The target was a polymerase nucleotidyl transferase domain-containing protein from a Thermoproteota archaeon.

Target sequence, possibly a single domain of that protein: MRKGFLRRVREREERRISALRKILEDIKGKEIAIILFGSRARGESSASSDFDILAIVRDQRVSNELKEALRKERIPSDLHIFRLEEAKELLPSSSILLDALQEGLLLLDGLGIENLIEEAKNLKKRGIGRVKGGWKIAVS

Starting nanobody, numbered sequentially along the chain: DVQLQASGGGSVQAGGSLRLSCVASQNVSSFRYVGWYRQVPGSQRERVALIVEDNLTYAGSVEGRFTISRDNAKNSIYLQMNNLKPEDSAVYYCRAGNLNSYWGQGTQVTVSS

This is the structural model for those sequences.
């Protein structure tokens, strides 16, 4: 029973990852950056965990396409969408942005967000980010 | 379309207190962030206090003196300003947003020495 359960869990996980790769190929070339973050990106998840996904967009219409694709493929996801300009402003104060940009896996970069990622890494060097018991965020 | 109505500004002596209010036309819990900014003529608006997700942040110049809060039942965002100083004089704007951001019309705060 335990071995059969683990095999089914592994097979479901592989299907979901394969579906996600296909979604990424279908939206490749659009003005969107996609980062997988949270426990899955840190290697701390179970296969039952949701996919924590950060999407940074210039135009909301691209984010709607991603939402529909994830729903259609039945990928259990926690999708967080930011406009690029808002992500720049909110980065020091958002646990979502800090987690995703400091520890996440960049899956697609249709916007060129390397400077935003660099700023997130600089904040981490200053001790702003995930700490024991929570998050240290910028005060000002 | 979201409408934000700011109020509560006025004139006060240094060391005094004011409470700013901002009423939203929709549920404030639906916004990723809400906050207060201020602007002195000839300068850019500066962030004063912000709630992002569940994190509260303050400009260094107001920390310990100002408190931001929200009341979801009243669709309102507040800024309690204590121990006011002349350099706090400005037009104060509330802000709320998700993918788009919205601004209130501003309320003047004037602090006399």
């Amino acid at each position: 029973m335990r071995k059969g359960f683990l095999r089914r869990v592994r097979e479901r996980e592989e299907r979901r990852i394969s579906a996600l790769r296909k979604i990424l190929e279908d939206i490749k070339g659009k003005e969107i950056a996609i980062i997988l973050f949270g426990s899955r990106a840190r290697g701390e998840s179970s296969a039952s965990s949701d996919f924590d996904i950060l999407a940074i967009v210039r135009d909301q219409r691209v984010s709607n396409e991603l939402k529909e694709a994830l729903r259609k493929e039945r990928i259990p996801s926690d999708l967080h969408i930011f406009r690029l300009e808002e992500a720049k402003e909110l980065l020091p104060s958002s646990s979502i942005l800090l987690d995703a940009l400091q520890e996440g896996l960049l899956l697609l970069d249709g916007l060129g967000i390397e400077n935003l990622i660099e700023e997130a890494k600089n904040l981490k060097k200053r001790g702003i980010g995930r700490v024991k018991g929570g998050w240290k965020i910028a005060v000002s | 379309d979201v409408q934000l109505q700011a109020s509560g500004g006025g004139s006060v002596q240094a060391g005094g207190s004011l409470r700013l209010s901002c009423v939203a036309s929709q549920n404030v819990s639906s916004f990723r962030y809400v906050g207060w900014y201020r602007q002195v003529p000839g300068s850019q608006r500066e962030r004063v206090a912000l709630i992002v997700e569940d994190n509260l942040t303050y400009a260094g110049s107001v920390e310990g003196r100002f408190t931001i809060s929200r009341d979801n039942a009243k669709n309102s965002i507040y800024l309690q300003m204590n121990n006011l100083k002349p350099e706090d004089s400005a037009v104060y704007y509330c802000r709320a947003g998700n993918l788009n951001s919205y601004w209130g019309q501003g309320t003047q705060v004037t602090v006399s020495s």

Every structure and every effect on binding here came from a model's predictions, and none was measured.

## Round 1: position 53

We began with serine in place of the binder's Glu53, in CDR2, and the predicted hold on the target became far looser. The glutamate had hydrogen-bonded to the target's Ser94 and to the backbone of Ser95, while resting against Ser94 and Ile96. With serine, the binder could not be placed reliably. Serine can form hydrogen bonds too, but it probably lacked the reach and the charged carboxylate that suited this spot. The starting nanobody remained our working design.

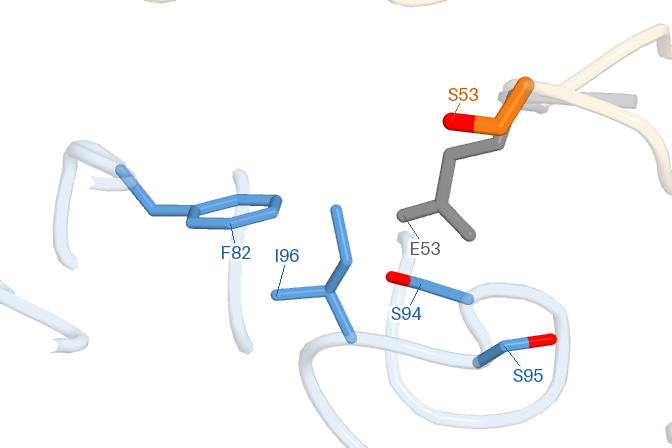
Serine (orange) in place of the binder's Glu53 (gray), laid onto the earlier pose beside target residues Phe82, Ser94, Ser95 and Ile96 (blue). In every panel, a dashed line is a polar contact in that particular model; the text follows the consensus of the predictions, so the two can differ.

## Round 2: positions 58 and 98

Once the binder acquired leucine in place of Tyr58 in CDR2 and glycine in place of Asn98 in CDR3, the complex was predicted to be less stable. Tyr58 had only grazed the target's Val139 and Ser140, and Asn98 had only grazed its Glu86, yet the variant had no dependable binding arrangement. Such faint contacts did not explain the loss. Glycine might have loosened the loop, but the two effects could not be separated. Neither replacement was kept.

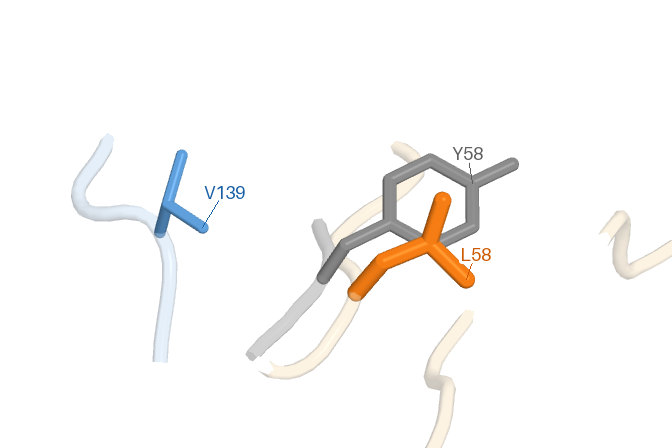
Leucine in place of the binder's Tyr58, near the target's Val139.

## Round 3: positions 57 and 99

Next came valine in place of Thr57 in CDR2, together with valine in place of Leu99 in CDR3, and the predicted call was better. Thr57 had leaned on the target's Ile137, whereas Val57 just brushed Ser93, Ala138 and Ser140. The binder's Val99 kept leucine's contacts with the target's Gln60 and Arg83 and added Ile81, though a backbone hydrogen bond to Arg83 disappeared.

Elsewhere, the binder's Arg95 gained a salt bridge to the target's Glu86, and its Asn100 gained a hydrogen bond to the target's Gln60. A small resettling of the interface may have helped, though neither valine could take the credit alone. Both entered the working design.

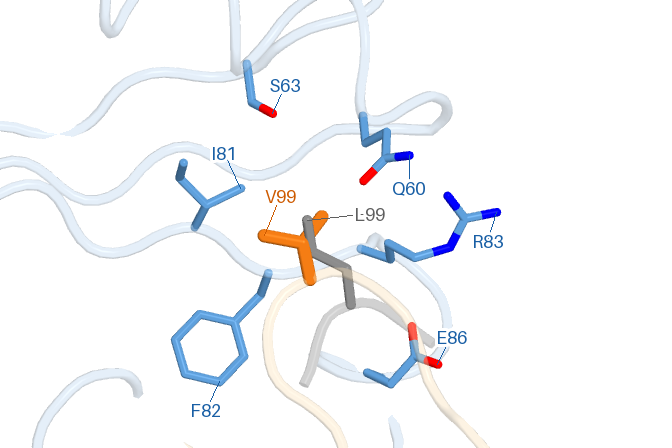
Valine in place of the binder's Leu99, with the target's Gln60, Ile81, Phe82, Arg83 and Glu86.

## Round 4: positions 32 and 95

Where we put lysine in place of Arg32 in CDR1 and leucine in place of Arg95 in CDR3, predicted affinity fell steeply. Arg32 had hydrogen-bonded to the backbone of the target's Ile81 and lain against Phe82. Arg95 had formed salt bridges with the target's Glu86 and Glu89. The variant had no trustworthy pose. Lysine preserved one positive charge, but leucine removed the other beside two acids, which plausibly accounted for part of the damage. Both arginines stayed.

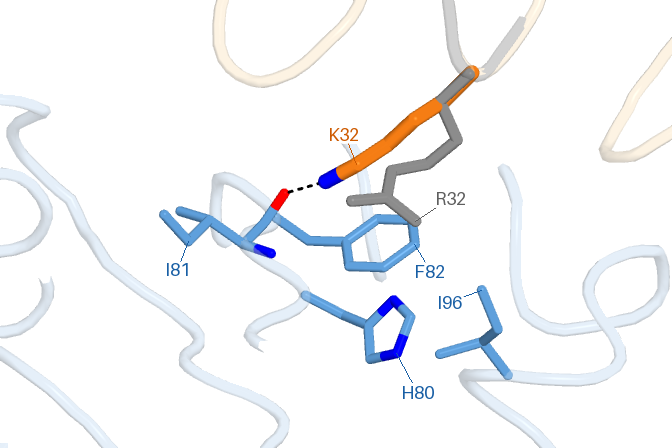
Lysine in place of the binder's Arg32, beside the target's His80, Ile81, Phe82 and Ile96.

## Round 5: position 33

With arginine in place of the binder's Tyr33, in CDR1, the modelled grip was much weaker. The tyrosine had rested on the target's Glu86 and Leu90, and without it the model found no convincing placement. You might expect arginine to do well near a glutamate. But the ring had also covered a leucine, and a flexible, charged chain was presumably a poor substitute for that broad surface. We kept tyrosine.

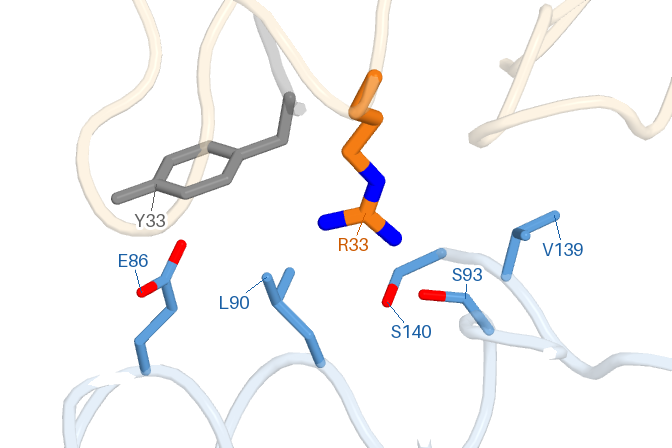
Arginine in place of the binder's Tyr33, with the target's Glu86, Leu90, Ser93, Val139 and Ser140.

## Round 6: positions 53 and 95

Given phenylalanine in place of Glu53 and asparagine in place of Arg95, the binder was expected to form a far less stable complex. In the working design, Glu53 hydrogen-bonded to the target's Ser94 and to the backbones of Ser95 and Ile96, while Arg95 paired with the target's Glu86 and Glu89. No reliable pose survived. A phenyl ring could not supply those hydrogen bonds, and a short, neutral amide could not form salt bridges. Either loss may have mattered, and both replacements were dropped.

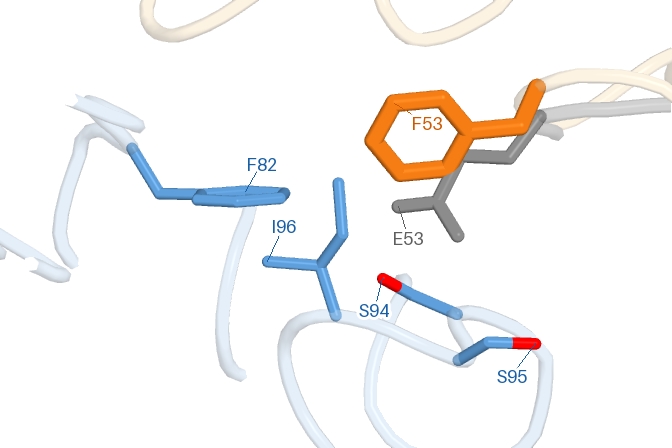
Phenylalanine in place of the binder's Glu53, laid onto the earlier pose with the target's Phe82, Ser94, Ser95 and Ile96.

## Round 7: positions 33 and 57

For isoleucine in place of Tyr33 and isoleucine in place of Val57, the prediction came out worse. The binder's Ile33 still met the target's Leu90 but no longer reached Glu86. Its Ile57 made fuller contact than valine had, settling against the target's Ser93 and Val139, while the binder's Val52 lost its own contact with Ser93. Losing the ring may have cost more than the added bulk at 57 returned, though neither was tested alone. The working design stood.

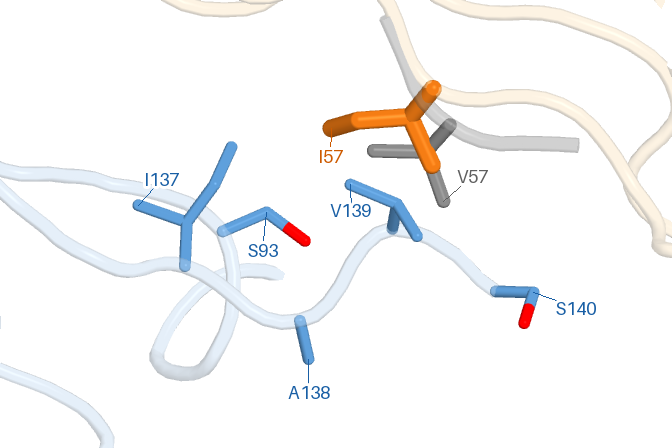
Isoleucine in place of the binder's Val57, beside the target's Ser93 and its stretch from Ile137 to Ser140.

## Round 8: position 33

When glutamate went in place of the binder's Tyr33, computed affinity dropped sharply. The ring's contacts with the target's Glu86 and Leu90 gave way to an uncertain pose. An acid here would have sat near the target's Glu86 and Glu89, so repulsion was plausible. But arginine had fared badly too, which suggested that the missing aromatic surface was the shared problem. Tyrosine stayed.

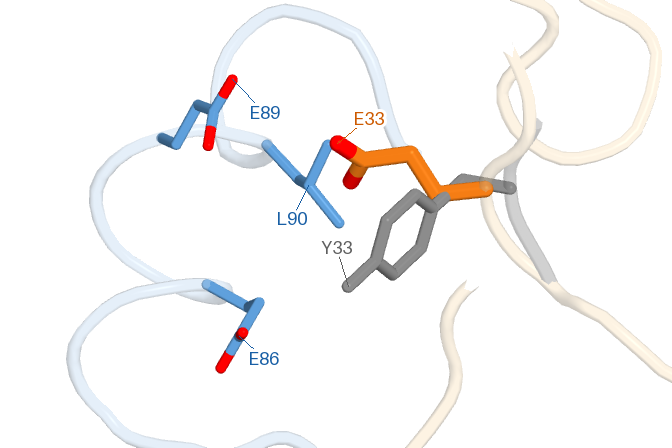
Glutamate in place of the binder's Tyr33, laid onto the earlier pose near the target's Glu86, Glu89 and Leu90.

## Round 9: position 32

The next replacement was tyrosine in place of the binder's Arg32, and it left the predicted hold far looser. Arginine had combined a hydrogen bond to the backbone of the target's Ile81 with contact along Phe82. The tyrosine variant could not be docked with any certainty. A ring might seem a natural neighbour for phenylalanine, but this site apparently preferred a long, flexible chain with a positive tip able to reach the backbone. Arginine was retained.

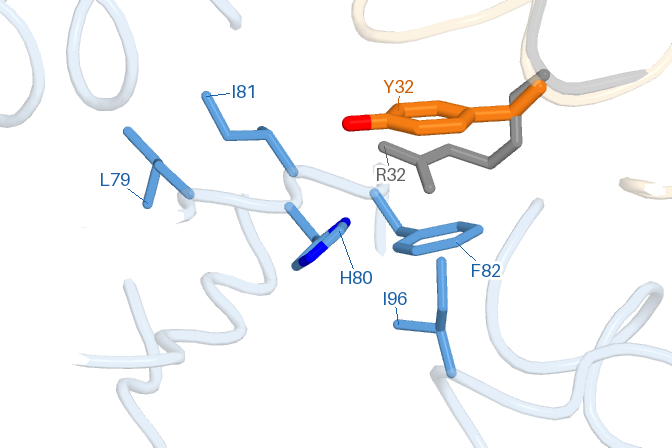
Tyrosine in place of the binder's Arg32, with the target's Leu79, His80, Ile81, Phe82 and Ile96.

## Round 10: positions 58 and 100

With tryptophan in place of Tyr58 and phenylalanine in place of Asn100, in CDR3, the modelled complex became much less stable. Tyr58 had merely skimmed the target's Ser140, while Asn100 had hydrogen-bonded to its Gln60. Again there was no dependable pose. Phenylalanine's side chain could not make that bond, and either larger ring might have been hard to accommodate, but we could not tell which was responsible. Neither went forward.

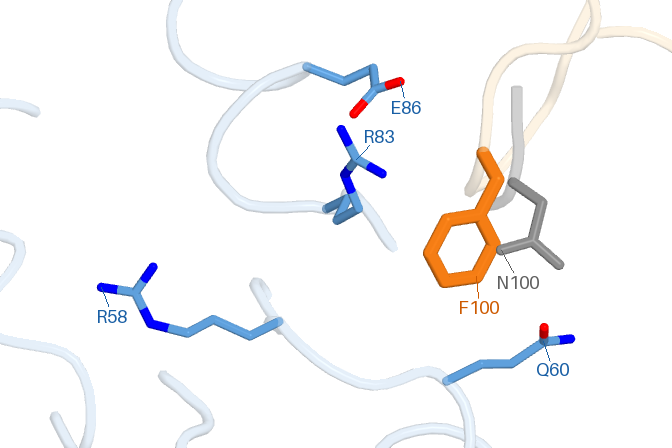
Phenylalanine in place of the binder's Asn100, near the target's Arg58, Gln60, Arg83 and Glu86.

## Round 11: position 95

Then came leucine in place of the binder's Arg95, this time alone, and the computed verdict was worse. The salt bridges to the target's Glu86 and Glu89 vanished, and leucine found no lasting contact. The binder's Arg32 picked up a salt bridge to Glu86, perhaps softening the loss.

So a positive charge at 95 appeared valuable in its own right. The penalty was also smaller than in round 4, suggesting that lysine at 32 had added to the damage there. We kept Arg95.

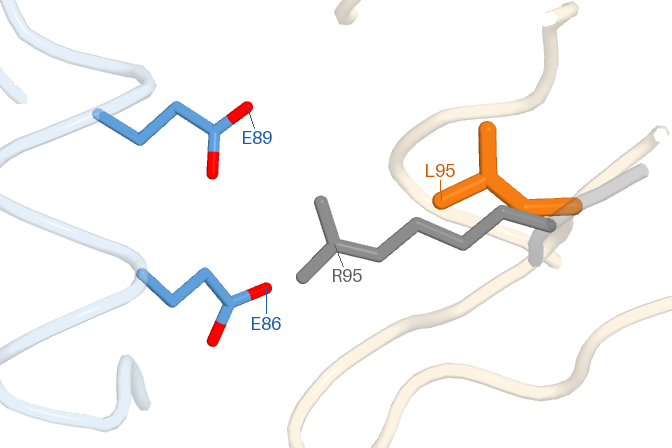
Leucine in place of the binder's Arg95, beside the target's Glu86 and Glu89.

## Round 12: positions 33 and 95

Where the binder carried lysine in place of Tyr33 and lysine in place of Arg95, its predicted affinity plunged. Tyr33 had covered the target's Glu86 and Leu90, and Arg95 had bridged to Glu86 and Glu89, but the variant had no credible placement. Charged residues at 33 had already done badly on their own, so losing the ring could have been enough. Whether lysine could serve at 95 remained open, and both replacements were set aside.

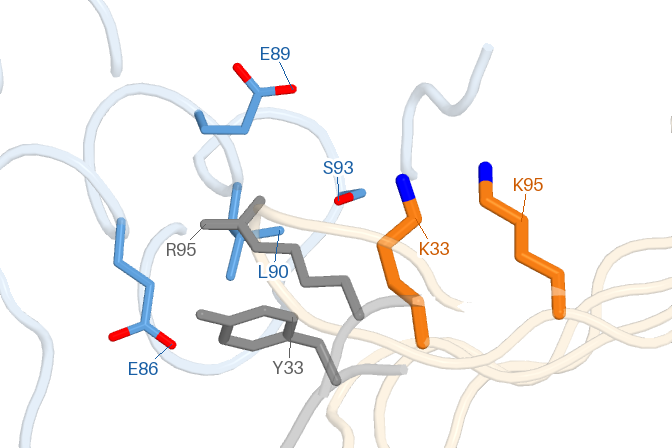
Lysines in place of the binder's Tyr33 and Arg95, with the target's Glu86, Glu89, Leu90 and Ser93.

## Round 13: position 53

We then tried methionine in place of the binder's Glu53, and the expected hold was far weaker. The glutamate's hydrogen bonds to the target's Ser94, Ser95 and Ile96 gave way to a pose too uncertain to read. Methionine offered comparable length without the carboxylate, while serine had offered polarity without length. The inference was that this site needed both reach and a strong hydrogen-bond acceptor. Glutamate stayed.

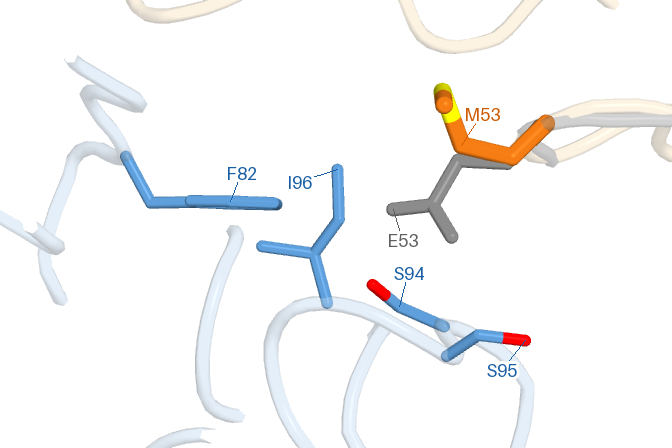
Methionine in place of the binder's Glu53, laid onto the earlier pose beside the target's Phe82, Ser94, Ser95 and Ile96.

## Round 14: positions 33 and 99

Once the binder took tryptophan in place of Tyr33 and leucine in place of Val99, the complex was predicted to be more stable. Trp33 maintained contact with the target's Leu90 and hydrogen-bonded to Glu86, which tyrosine had done at the start but no longer did. An indole offers both a broad face and a donor, which seemed to suit this mixed patch. Leu99, the original residue, kept valine's contacts with the target's Gln60, Ile81 and Arg83, and added Phe82 and a backbone hydrogen bond to Glu86.

The binder's Arg32 also gained a salt bridge to Glu86, and its framework Arg47 gained a hydrogen bond to the backbone of the target's Glu89 and contact with Val139. Meanwhile, the binder's Arg95 let go of Glu86, and its Asn100 lost the bond to Gln60. The credit belonged to the pair, and both joined the working design.

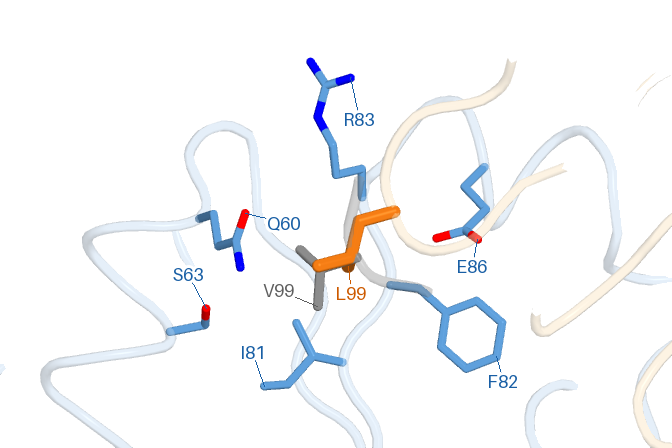
Leucine in place of the binder's Val99, with the target's Gln60, Ile81, Phe82, Arg83 and Glu86.

## Round 15: position 55

For arginine in place of the binder's Asn55, in CDR2, the predicted call was better. By this stage, asparagine only rested against the target's Ile137. Arginine kept that contact and added a hydrogen bond to the target's Ser95, a partner asparagine had held in the starting design. The longer chain probably let it serve both sites at once. Although the binder's Val52 lost contact with the target's Leu90, the replacement was a gain on its own, and we carried it forward.

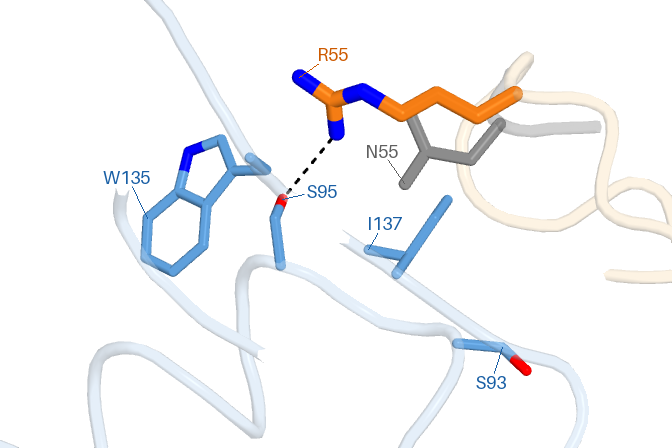
Arginine in place of the binder's Asn55, with the target's Ser93, Ser95, Trp135 and Ile137.

## Round 16: positions 32 and 58

Where we introduced lysine in place of Arg32 and valine in place of Tyr58, predicted affinity was essentially preserved. Lysine reproduced arginine's hydrogen bond to the backbone of the target's Ile81, its contact with Phe82 and its salt bridge to Glu86. Valine, like tyrosine, only brushed the target's Val139. Lysine therefore seemed acceptable in this setting, with Arg95 present, unlike in round 4. With no clear gain, the working design was left unchanged.

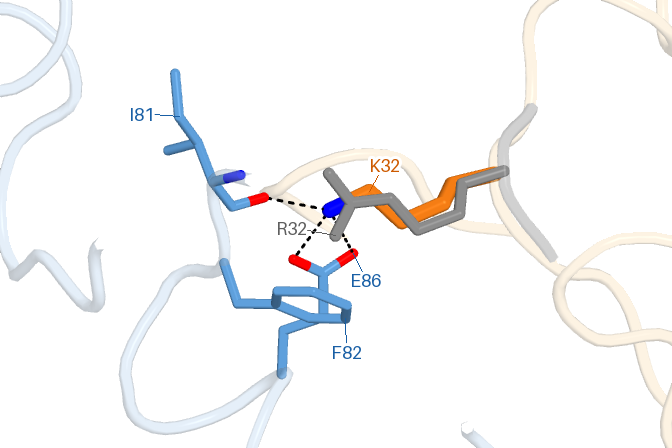
Lysine in place of the binder's Arg32, beside the target's Ile81, Phe82 and Glu86.

## Round 17: position 100

With glutamate in place of the binder's Asn100, the modelled hold on the target loosened. Asparagine had by now been hydrogen-bonding to the target's Arg83, and glutamate lay against that arginine and formed a salt bridge with it. That looked like a good trade, so the contacts did not explain the result. Perhaps drawing a charged group out of water cost more than the pairing repaid. Asparagine stayed.

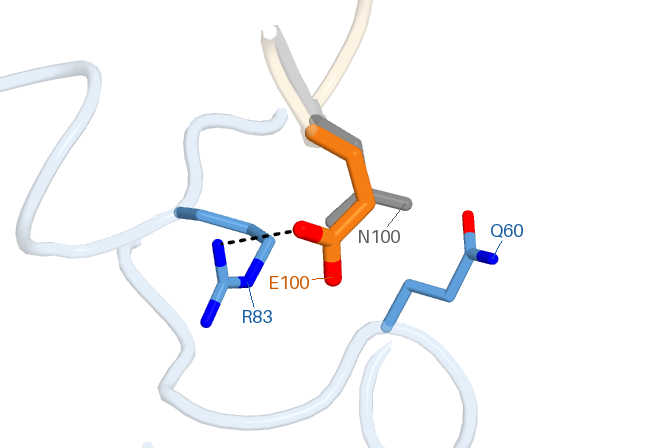
Glutamate in place of the binder's Asn100, near the target's Gln60 and Arg83.

## What the predictions favored

The best design overall was the one from round 15: DVQLQASGGGSVQAGGSLRLSCVASQNVSSFRWVGWYRQVPGSQRERVALIVEDRLVYAGSVEGRFTISRDNAKNSIYLQMNNLKPEDSAVYYCRAGNLNSYWGQGTQVTVSS

It differed from the start by tryptophan in place of Tyr33, arginine in place of Asn55 and valine in place of Thr57, with position 99 back at leucine. It was predicted to bind far better than the starting nanobody, and its interface was modelled with confidence.

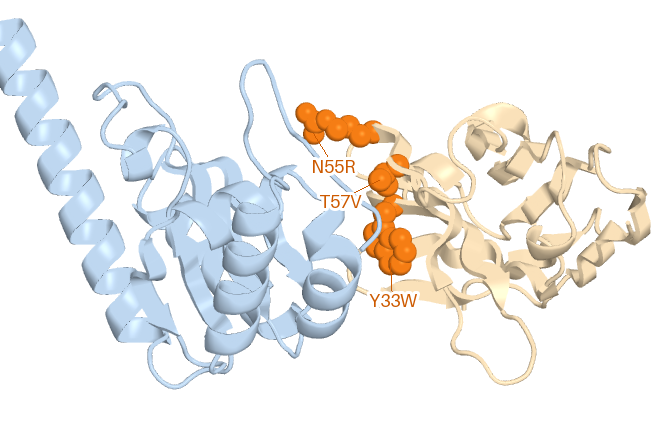
The final complex, with the target in pale blue, the binder in pale orange and the side chains that differ from the start as orange spheres.

So what did this target want? Around its Glu86, Glu89 and Leu90, the predictions favored an aromatic hydrogen-bond donor at binder position 33, with tryptophan in the best design, supported by arginine at 95 and a long, positive side chain at 32 that also reached the target's Ile81 and Phe82. The binder's framework Tyr37 and Arg47 engaged Glu89 as well, though neither was varied.

At the target's Ser94, Ser95 and Ile96, the predictions favored glutamate at binder position 53, with arginine at 55 spanning Ser95 and Ile137. Nonpolar residues completed the modelled fit: the binder's Val57 against the target's Ile137 to Val139, and its Leu99 against Gln60 and Ile81 to Arg83. Neutral, polar asparagine was preferred at binder position 100.

The things to avoid in the binder, according to these predictions, were giving up Glu53, exchanging the ring at 33 for a charged chain, putting tyrosine at 32, removing the charge at 95, and adding an acid at 100 merely because the target offered an arginine nearby.